# Designing a minibinder against a Lacinutrix venerupis glutaredoxin-like protein

This site posed the problem of covering a small nonpolar patch while satisfying the polar groups around it. On the target, an arsenate reductase-like glutaredoxin family protein from Lacinutrix venerupis, a largely helical surface mixed prolines and a tyrosine with serines, glutamines and acidic side chains. All structures and binding effects here were computed, and none has been tested experimentally.

Target sequence: MNTMVTNEKETVLYYNSETSLGKQSLPYTESSQQSIKTIDVSKTKITGTEWANITSKLNITISELVDQDHPDYKKNYGDAVNLSEDDWIKILTANPETLSYSILVVNKDFHLIKSPSQIAKLLEKEDSNFDARNKD

Starting binder: DKRKKLLSEAFEVLAKYFKEFLKNGEFDKVREIMKAFFKALKDNPEDMFKFIADMSRLVLEYGDEDLREFFAFLVKRFLKKLAQ

Predicted starting complex, target first:
Amino acid sequence: MNTMVTNEKETVLYYNSETSLGKQSLPYTESSQQSIKTIDVSKTKITGTEWANITSKLNITISELVDQDHPDYKKNYGDAVNLSEDDWIKILTANPETLSYSILVVNKDFHLIKSPSQIAKLLEKEDSNFDARNKD
Amino acid sequence: DKRKKLLSEAFEVLAKYFKEFLKNGEFDKVREIMKAFFKALKDNPEDMFKFIADMSRLVLEYGDEDLREFFAFLVKRFLKKLAQ
């Protein structure tokens, strides 16, 4: 099966522009050689189904993405206990401002970004792979 | 000759603004200026190297670790592209 059909590999950044990490994540993608789709979760609705897919691909629970020290979380959910996965999906979907980390998707691989420099390493590797393929 | 002097004077003014923003901790503004300069100078290696040399000292002295890593990322990308 030939995978050289004209499909472009999508690189996607999910970030929260209201956080320091999100603000620092975006410039790396804007400075890359490759076209990178960016999704500011504070401004673009992400469905519960999409959050479930993201966390499944990251192999984490949704609660790991939620800043439980965030004022909006503490105000509305601070006393909550024994939350199900569906509960976490609803919380994150309704309160995208609580997203703690960025998420970079490269070659269908999902990467949890806890520091801006992790993006640099992933994009530098992908730039090298991109250059090698284009030279061929 | 007059063109090179004008460009040198422009870099001195911009270095002053970079230094002011760095000293004030306005790193988001510094990152936007870095992006703009690397874009504007992508086809002018002589001016790009001068920019990199002048800004490296300031970024190392006044920047935080995240800003220094971002600057390094932009430099590495430029050097890799230049080697092609």
């Amino acid at each position: 099966m030939n995978t050289m059909v004209t499909n472009e590999k999508e690189t996607v950044l999910y970030y929260n522009s209201e956080t320091s990490l999100g603000k620092q994540s975006l410039p790396y993608t804007e400075s890359s050689q490759q076209s990178i789709k960016t999704i500011d979760v504070s401004k673009t609705k992400i469905t519960g189904t999409e959050w479930a897919n993201i966390t499944s691909k990251l192999n984490i629970t949704i609660s790991e993405l939620v800043d439980q020290d965030h004022p909006d979380y503490k105000k509305n959910y601070g006393d909550a206990v024994n939350l199900s996965e569906d509960d976490w999906i609803k919380i994150l979907t309704a309160n995208p401002e609580t997203l703690s980390y960025s998420i970079l998707v490269v070659n269908k691989d999902f990467h949890l970004i806890k520091s801006p420099s992790q993006i640099a390493k992933l994009l530098e590797k992908e730039d090298s792979n991109f250059d090698a393929r284009n030279k061929d | 000759d007059k063109r090179k002097k004008l460009l040198s004077e422009a870099f001195e003014v911009l270095a002053k603004y970079f230094k002011e923003f760095l000293k004030n901790g306005e790193f988001d503004k510094v990152r936007e200026i870095m992006k703009a300069f690397f874009k504007a100078l992508k086809d002018n290696p002589e001016d790009m190297f001068k920019f990199i040399a002048d800004m490296s000292r300031l970024v190392l002295e006044y920047g935080d670790e995240d800003l220094r890593e971002f600057f390094a990322f932009l430099v590495k990308r430029f050097l890799k592209k230049l080697a092609q």

The 84-residue binder faced the site with helices 2 and 4. Each mutant was made from the incumbent, the best design up to that point, and compared with it. Residues belong to the binder unless marked as the target's.

## The edges of the site

Asp66Ser shortened a helix 4 residue that lay against target Gln24 and Pro116. As a variant of the incumbent, it was predicted to be a weaker binder. The complex could not be modeled with confidence, but serine may have lacked the reach or charge needed there.

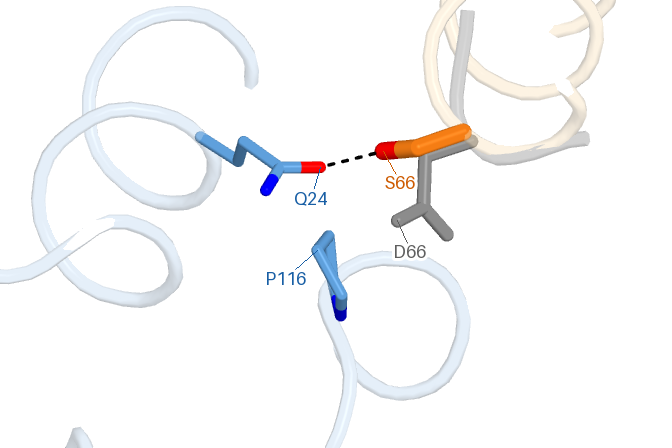
Asp66Ser near target Gln24 and Pro116, with the old side chain gray, the new one orange and target residues blue. Throughout, dashed lines are the polar contacts of just the one model drawn; the text goes by what most predictions agree on, which may be fewer bonds.

Lys35Trp replaced a helix 2 lysine that formed a salt bridge with target Glu30. Its predicted effect on binding was detrimental. No reliable pose emerged; plausibly, a bulky neutral ring was a poor substitute for a flexible cation beside a carboxylate.

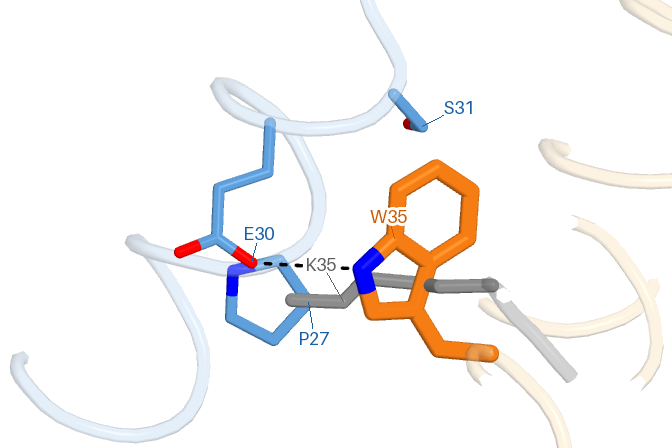
Lys35Trp with target Pro27, Glu30 and Ser31.

Arg77Gln changed a helix 4 arginine that hydrogen-bonded to the backbone of target Ser31 and rested against target Ser32 and Gln33. Of the two designs, the better predicted binder was the mutant, which became the incumbent. Gln77 formed a hydrogen bond to target Asp127, and its shorter amide probably fitted this polar edge more easily.

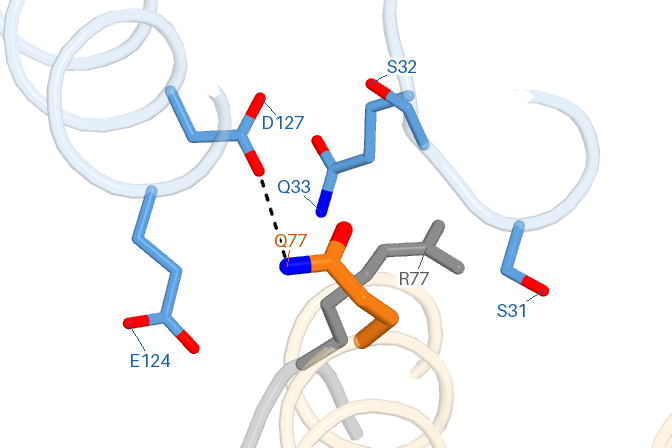
Arg77Gln with target Ser31, Ser32, Gln33, Glu124 and Asp127.

## Around target Pro27 and Ser117

Phe27Asp altered a helix 2 ring that lay against target Gln24, Pro27 and Tyr28. With this edit, predicted affinity fell sharply. The mutant's placement was uncertain, but trading a nonpolar surface for a charge that is costly to bury was the likely cause.

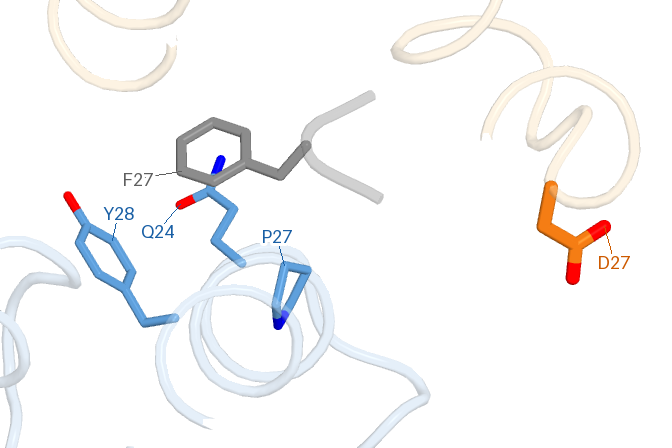
Phe27Asp, laid onto the earlier design's pose, with target Gln24, Pro27 and Tyr28.

Glu69Asp removed a methylene from a helix 4 residue hydrogen-bonded to target Ser117. Where this edit was made, modeled affinity climbed, and the mutant became the incumbent. Asp69 kept the bond and also nestled against that serine. A shorter side chain may have given up less freedom in holding the hydroxyl.

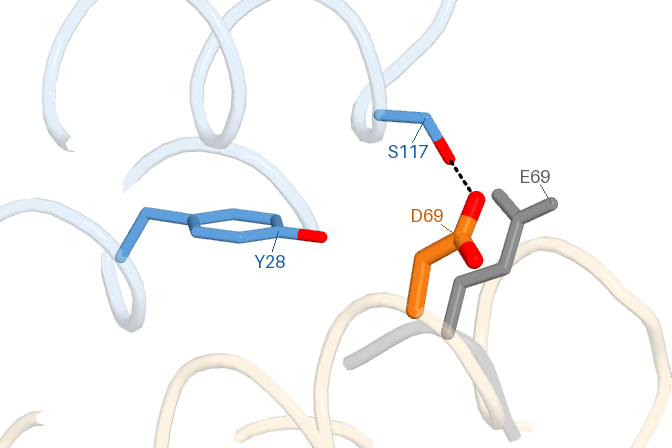
Glu69Asp with target Tyr28 and Ser117.

## The flanks of helices 2 and 4

Phe38Tyr added a hydroxyl to a helix 2 residue with no lasting target contact. The mutant was expected to bind more weakly than the incumbent. Tyr38 only grazed target Ser31, while Phe27 lost touch with target Pro27 and Asp69 lost its bond to target Ser117. The hydroxyl may have disturbed how the helices sat.

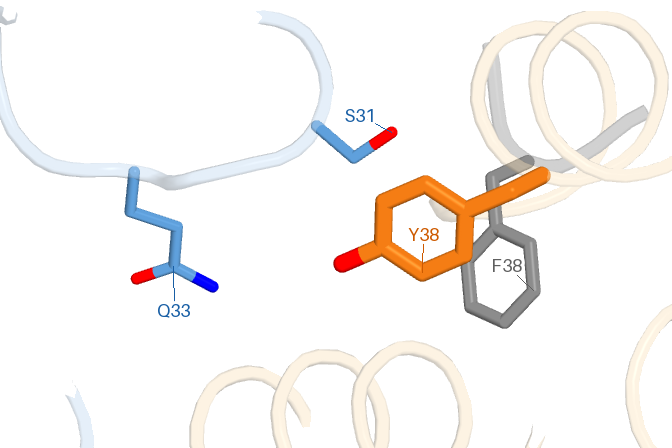
Phe38Tyr with target Ser31 and Gln33, the old binder laid onto the new pose.

Lys76Arg exchanged cations at a helix 4 position salt-bridged to target Glu124. The computed effect on binding was about neutral, and the incumbent stayed. Arginine preserved the bridge, although Asp69's bond to target Ser117 disappeared. Either positive group appeared to serve.

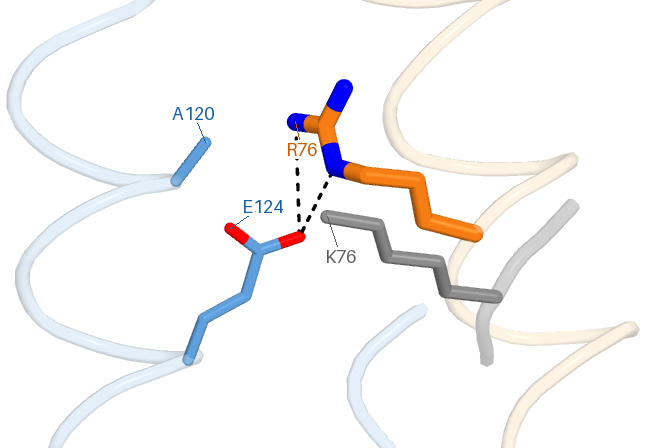
Lys76Arg with target Ala120 and Glu124.

Lys39Asn removed a charge from a helix 2 position that had no consistent partner on the target. Between incumbent and mutant, the prediction favored the mutant, and the edit was carried forward. Asn39 made no stable contact either. Lys80 newly leaned against target Gln33, but the contacts did not clearly explain the gain.

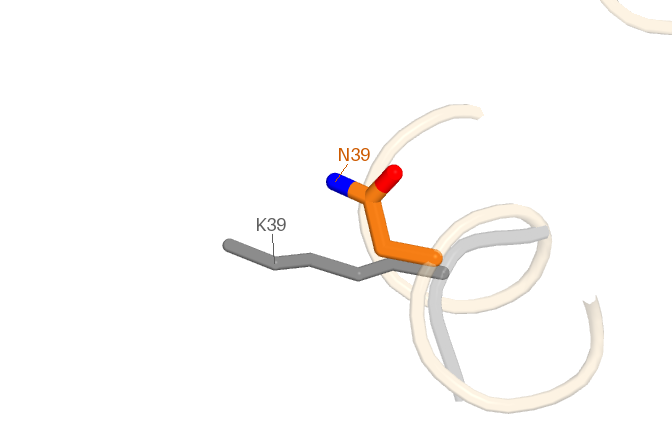
Lys39Asn, with no target residue close enough to be drawn.

Phe38Tyr was then tried in the Asn39 background, where Phe38 still had no regular target contact. Predicted affinity fell again. Tyr38 merely brushed target Ser31, and the pose shifted: Arg31 engaged target Gln24 and Lys35 lay against target Glu30, while Phe27 left target Gln24, Pro27 and Tyr28. Both attempts suggested that the hydroxyl indirectly unseated Phe27.

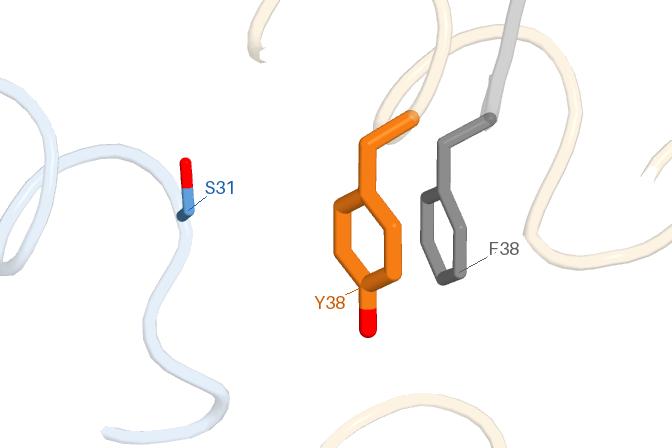
Phe38Tyr with target Ser31, the old binder laid onto the new pose.

## Along helix 4

Lys80Ser truncated a residue that touched target Gln33 and formed a salt bridge with target Asp127. Modeled affinity dropped steeply. Ser80 hydrogen-bonded to target Gln33, but the bridge was gone and the binder moved, pulling Phe27 off its patch and bringing Glu32 near the like charge of target Glu30. The long cation had probably helped hold the orientation.

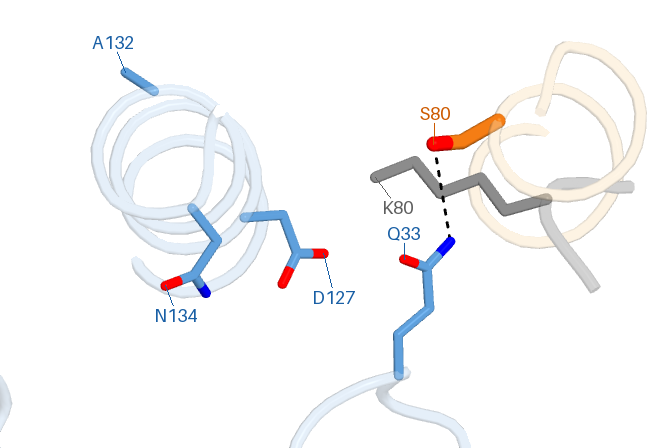
Lys80Ser with target Gln33, Asp127, Ala132 and Asn134.

Asp66Asn neutralized a side chain that now rested against target Pro116 and hydrogen-bonded to target Ser117. This variant was a weaker predicted binder than the incumbent. Asn66 stayed against the proline but bonded to target Gln24 instead, in a shifted pose that displaced Phe27. Together with the serine mutant, this suggested that the carboxylate mattered beyond its size.

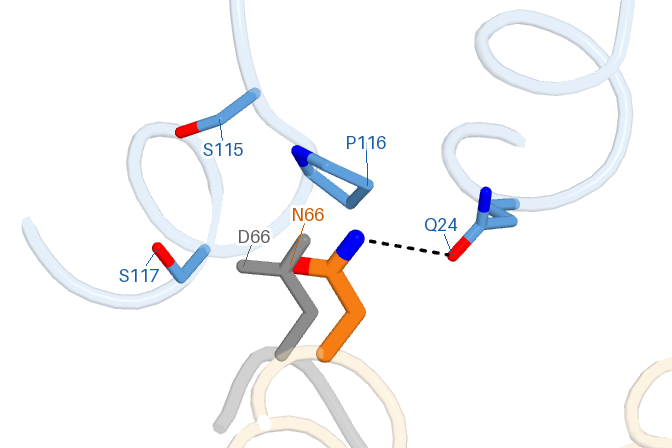
Asp66Asn with target Gln24, Ser115, Pro116 and Ser117.

Phe73Leu replaced a ring surrounded by target Tyr28, Ser31, Ser32, Ala120, Leu123 and Glu124. The predicted effect on binding was strongly detrimental, and no trustworthy pose was found. Leucine, though hydrophobic, presumably could not fill the space occupied by the broad, flat ring.

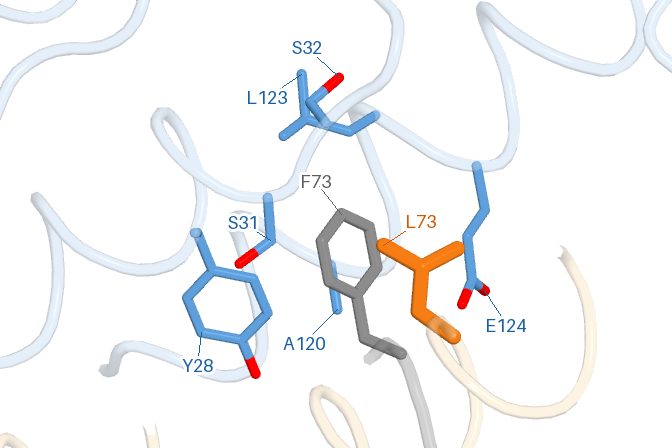
Phe73Leu, laid onto the earlier design's pose, with target Tyr28, Ser31, Ser32, Ala120, Leu123 and Glu124.

Ala83Asp placed an acid near the end of helix 4, where alanine had no persistent target contact. Of the two, the incumbent was by far the better predicted binder. Asp83 found no partner, and Phe27 lost its patch despite a salt bridge forming between Lys35 and target Glu30. Local contacts offered no explanation, though an acid could oppose both the helix dipole and the target's acidic edge.

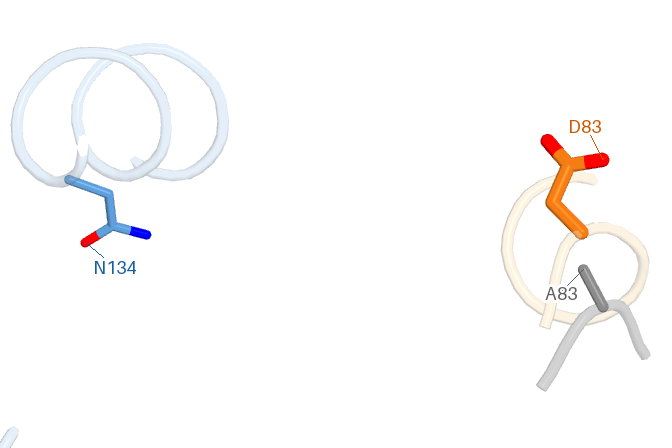
Ala83Asp with target Asn134.

## Around target Glu30 and Ser117

Arg31Trp replaced a helix 2 arginine that lay along target Pro27 and Glu30 and hydrogen-bonded to the target's Glu30 backbone and Ser31. With this edit, predicted affinity rose, and the mutant became the incumbent. Trp31 covered target Glu30 and Ser31 without those bonds. Contacts also lapsed between Phe27 and target Tyr28, Gln77 and target Ser31, and Lys80 and target Gln33. The broad, rigid indole may have buried enough surface to outweigh these losses.

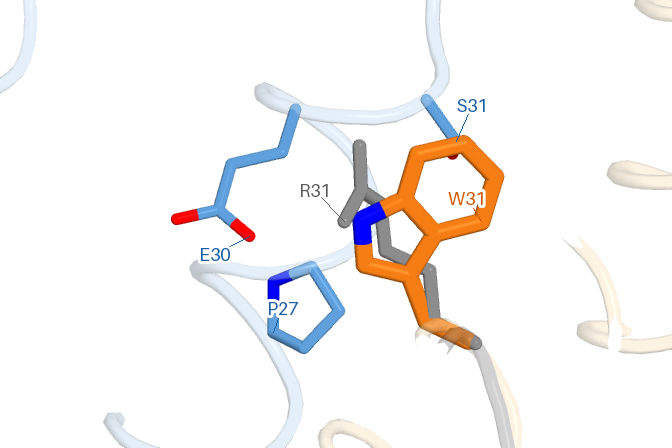
Arg31Trp with target Pro27, Glu30 and Ser31.

Asp69Glu restored the original residue where aspartate both touched and hydrogen-bonded to target Ser117. Modeled affinity slipped. Glu69 kept both interactions and Phe27 regained target Tyr28, but Asp66 lost its bond to target Ser117. The shorter acid therefore seemed better able to share that serine with Asp66.

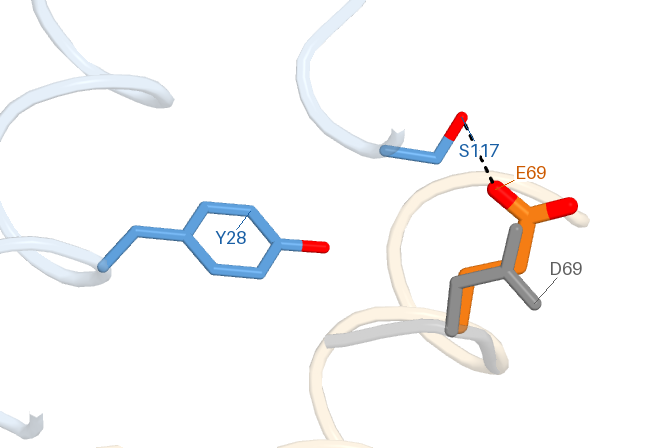
Asp69Glu with target Tyr28 and Ser117.

Glu32Pro changed a helix 2 residue that had no sustained target contact in the incumbent. The mutant was predicted to be a much weaker binder. Pro32 also stayed clear of the target. Asp28 and Lys35 formed salt bridges with target Lys23 and Glu30, respectively, and Trp31 reached target Pro27, but Phe27 left target Pro116 and both Asp66 and Asp69 released target Ser117. Proline, lacking a backbone NH, probably distorted the helix.

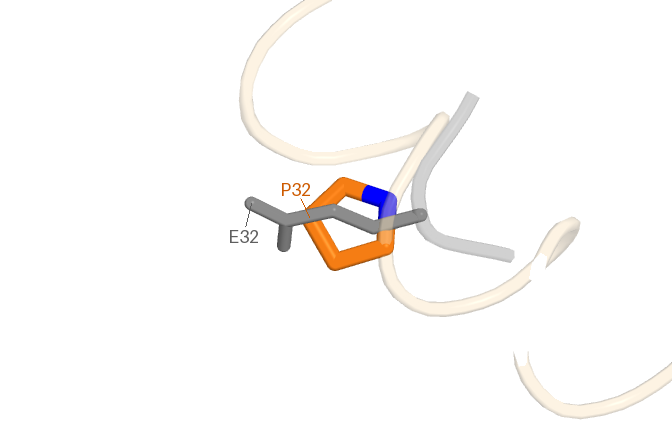
Glu32Pro, the old binder laid onto the new pose, with no target residue close enough to be drawn.

## The interface as a whole

The best design was Arg31Trp/Lys39Asn/Glu69Asp/Arg77Gln. It had a confidently modeled interface and was predicted to bind far better than the starting binder.

Final binder: DKRKKLLSEAFEVLAKYFKEFLKNGEFDKVWEIMKAFFNALKDNPEDMFKFIADMSRLVLEYGDEDLRDFFAFLVKQFLKKLAQ

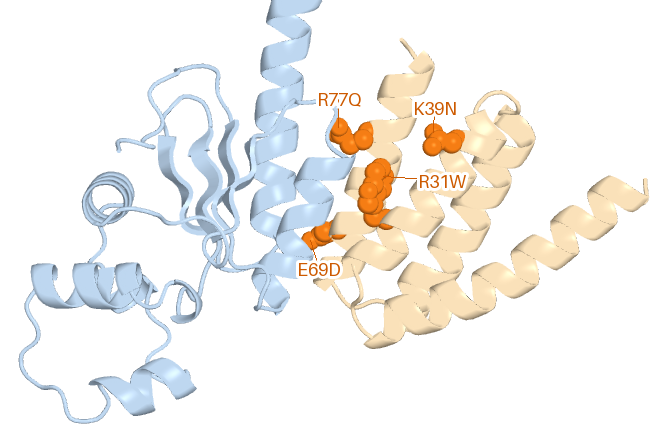
The final complex, with the target pale blue, the binder pale orange and side chains that differ from the start as orange spheres.

The predictions favored an aromatic center: Phe73 between target Tyr28, Ala120 and Leu123, Phe27 against target Gln24 and Pro116, and Trp31 over target Glu30 and Ser31. Phe70 lay against target Pro27 and Tyr28, although it was never varied.

Around that center, they favored short acids at 66 and 69 for target Ser117, and glutamine at 77 for target Gln33 and Asp127. Either lysine or arginine at 76 suited target Glu124. Lysine was preferred to serine at 80 and to tryptophan at 35, while asparagine at 39 helped for unclear reasons.

The models disfavored smaller or charged replacements for the tested interface rings, neutral residues at 66, tyrosine at 38, an acid at 83 and proline within helix 2. New polar contacts did not make up for unseating Phe27 entirely, and even positions away from the target appeared able to disturb the fit.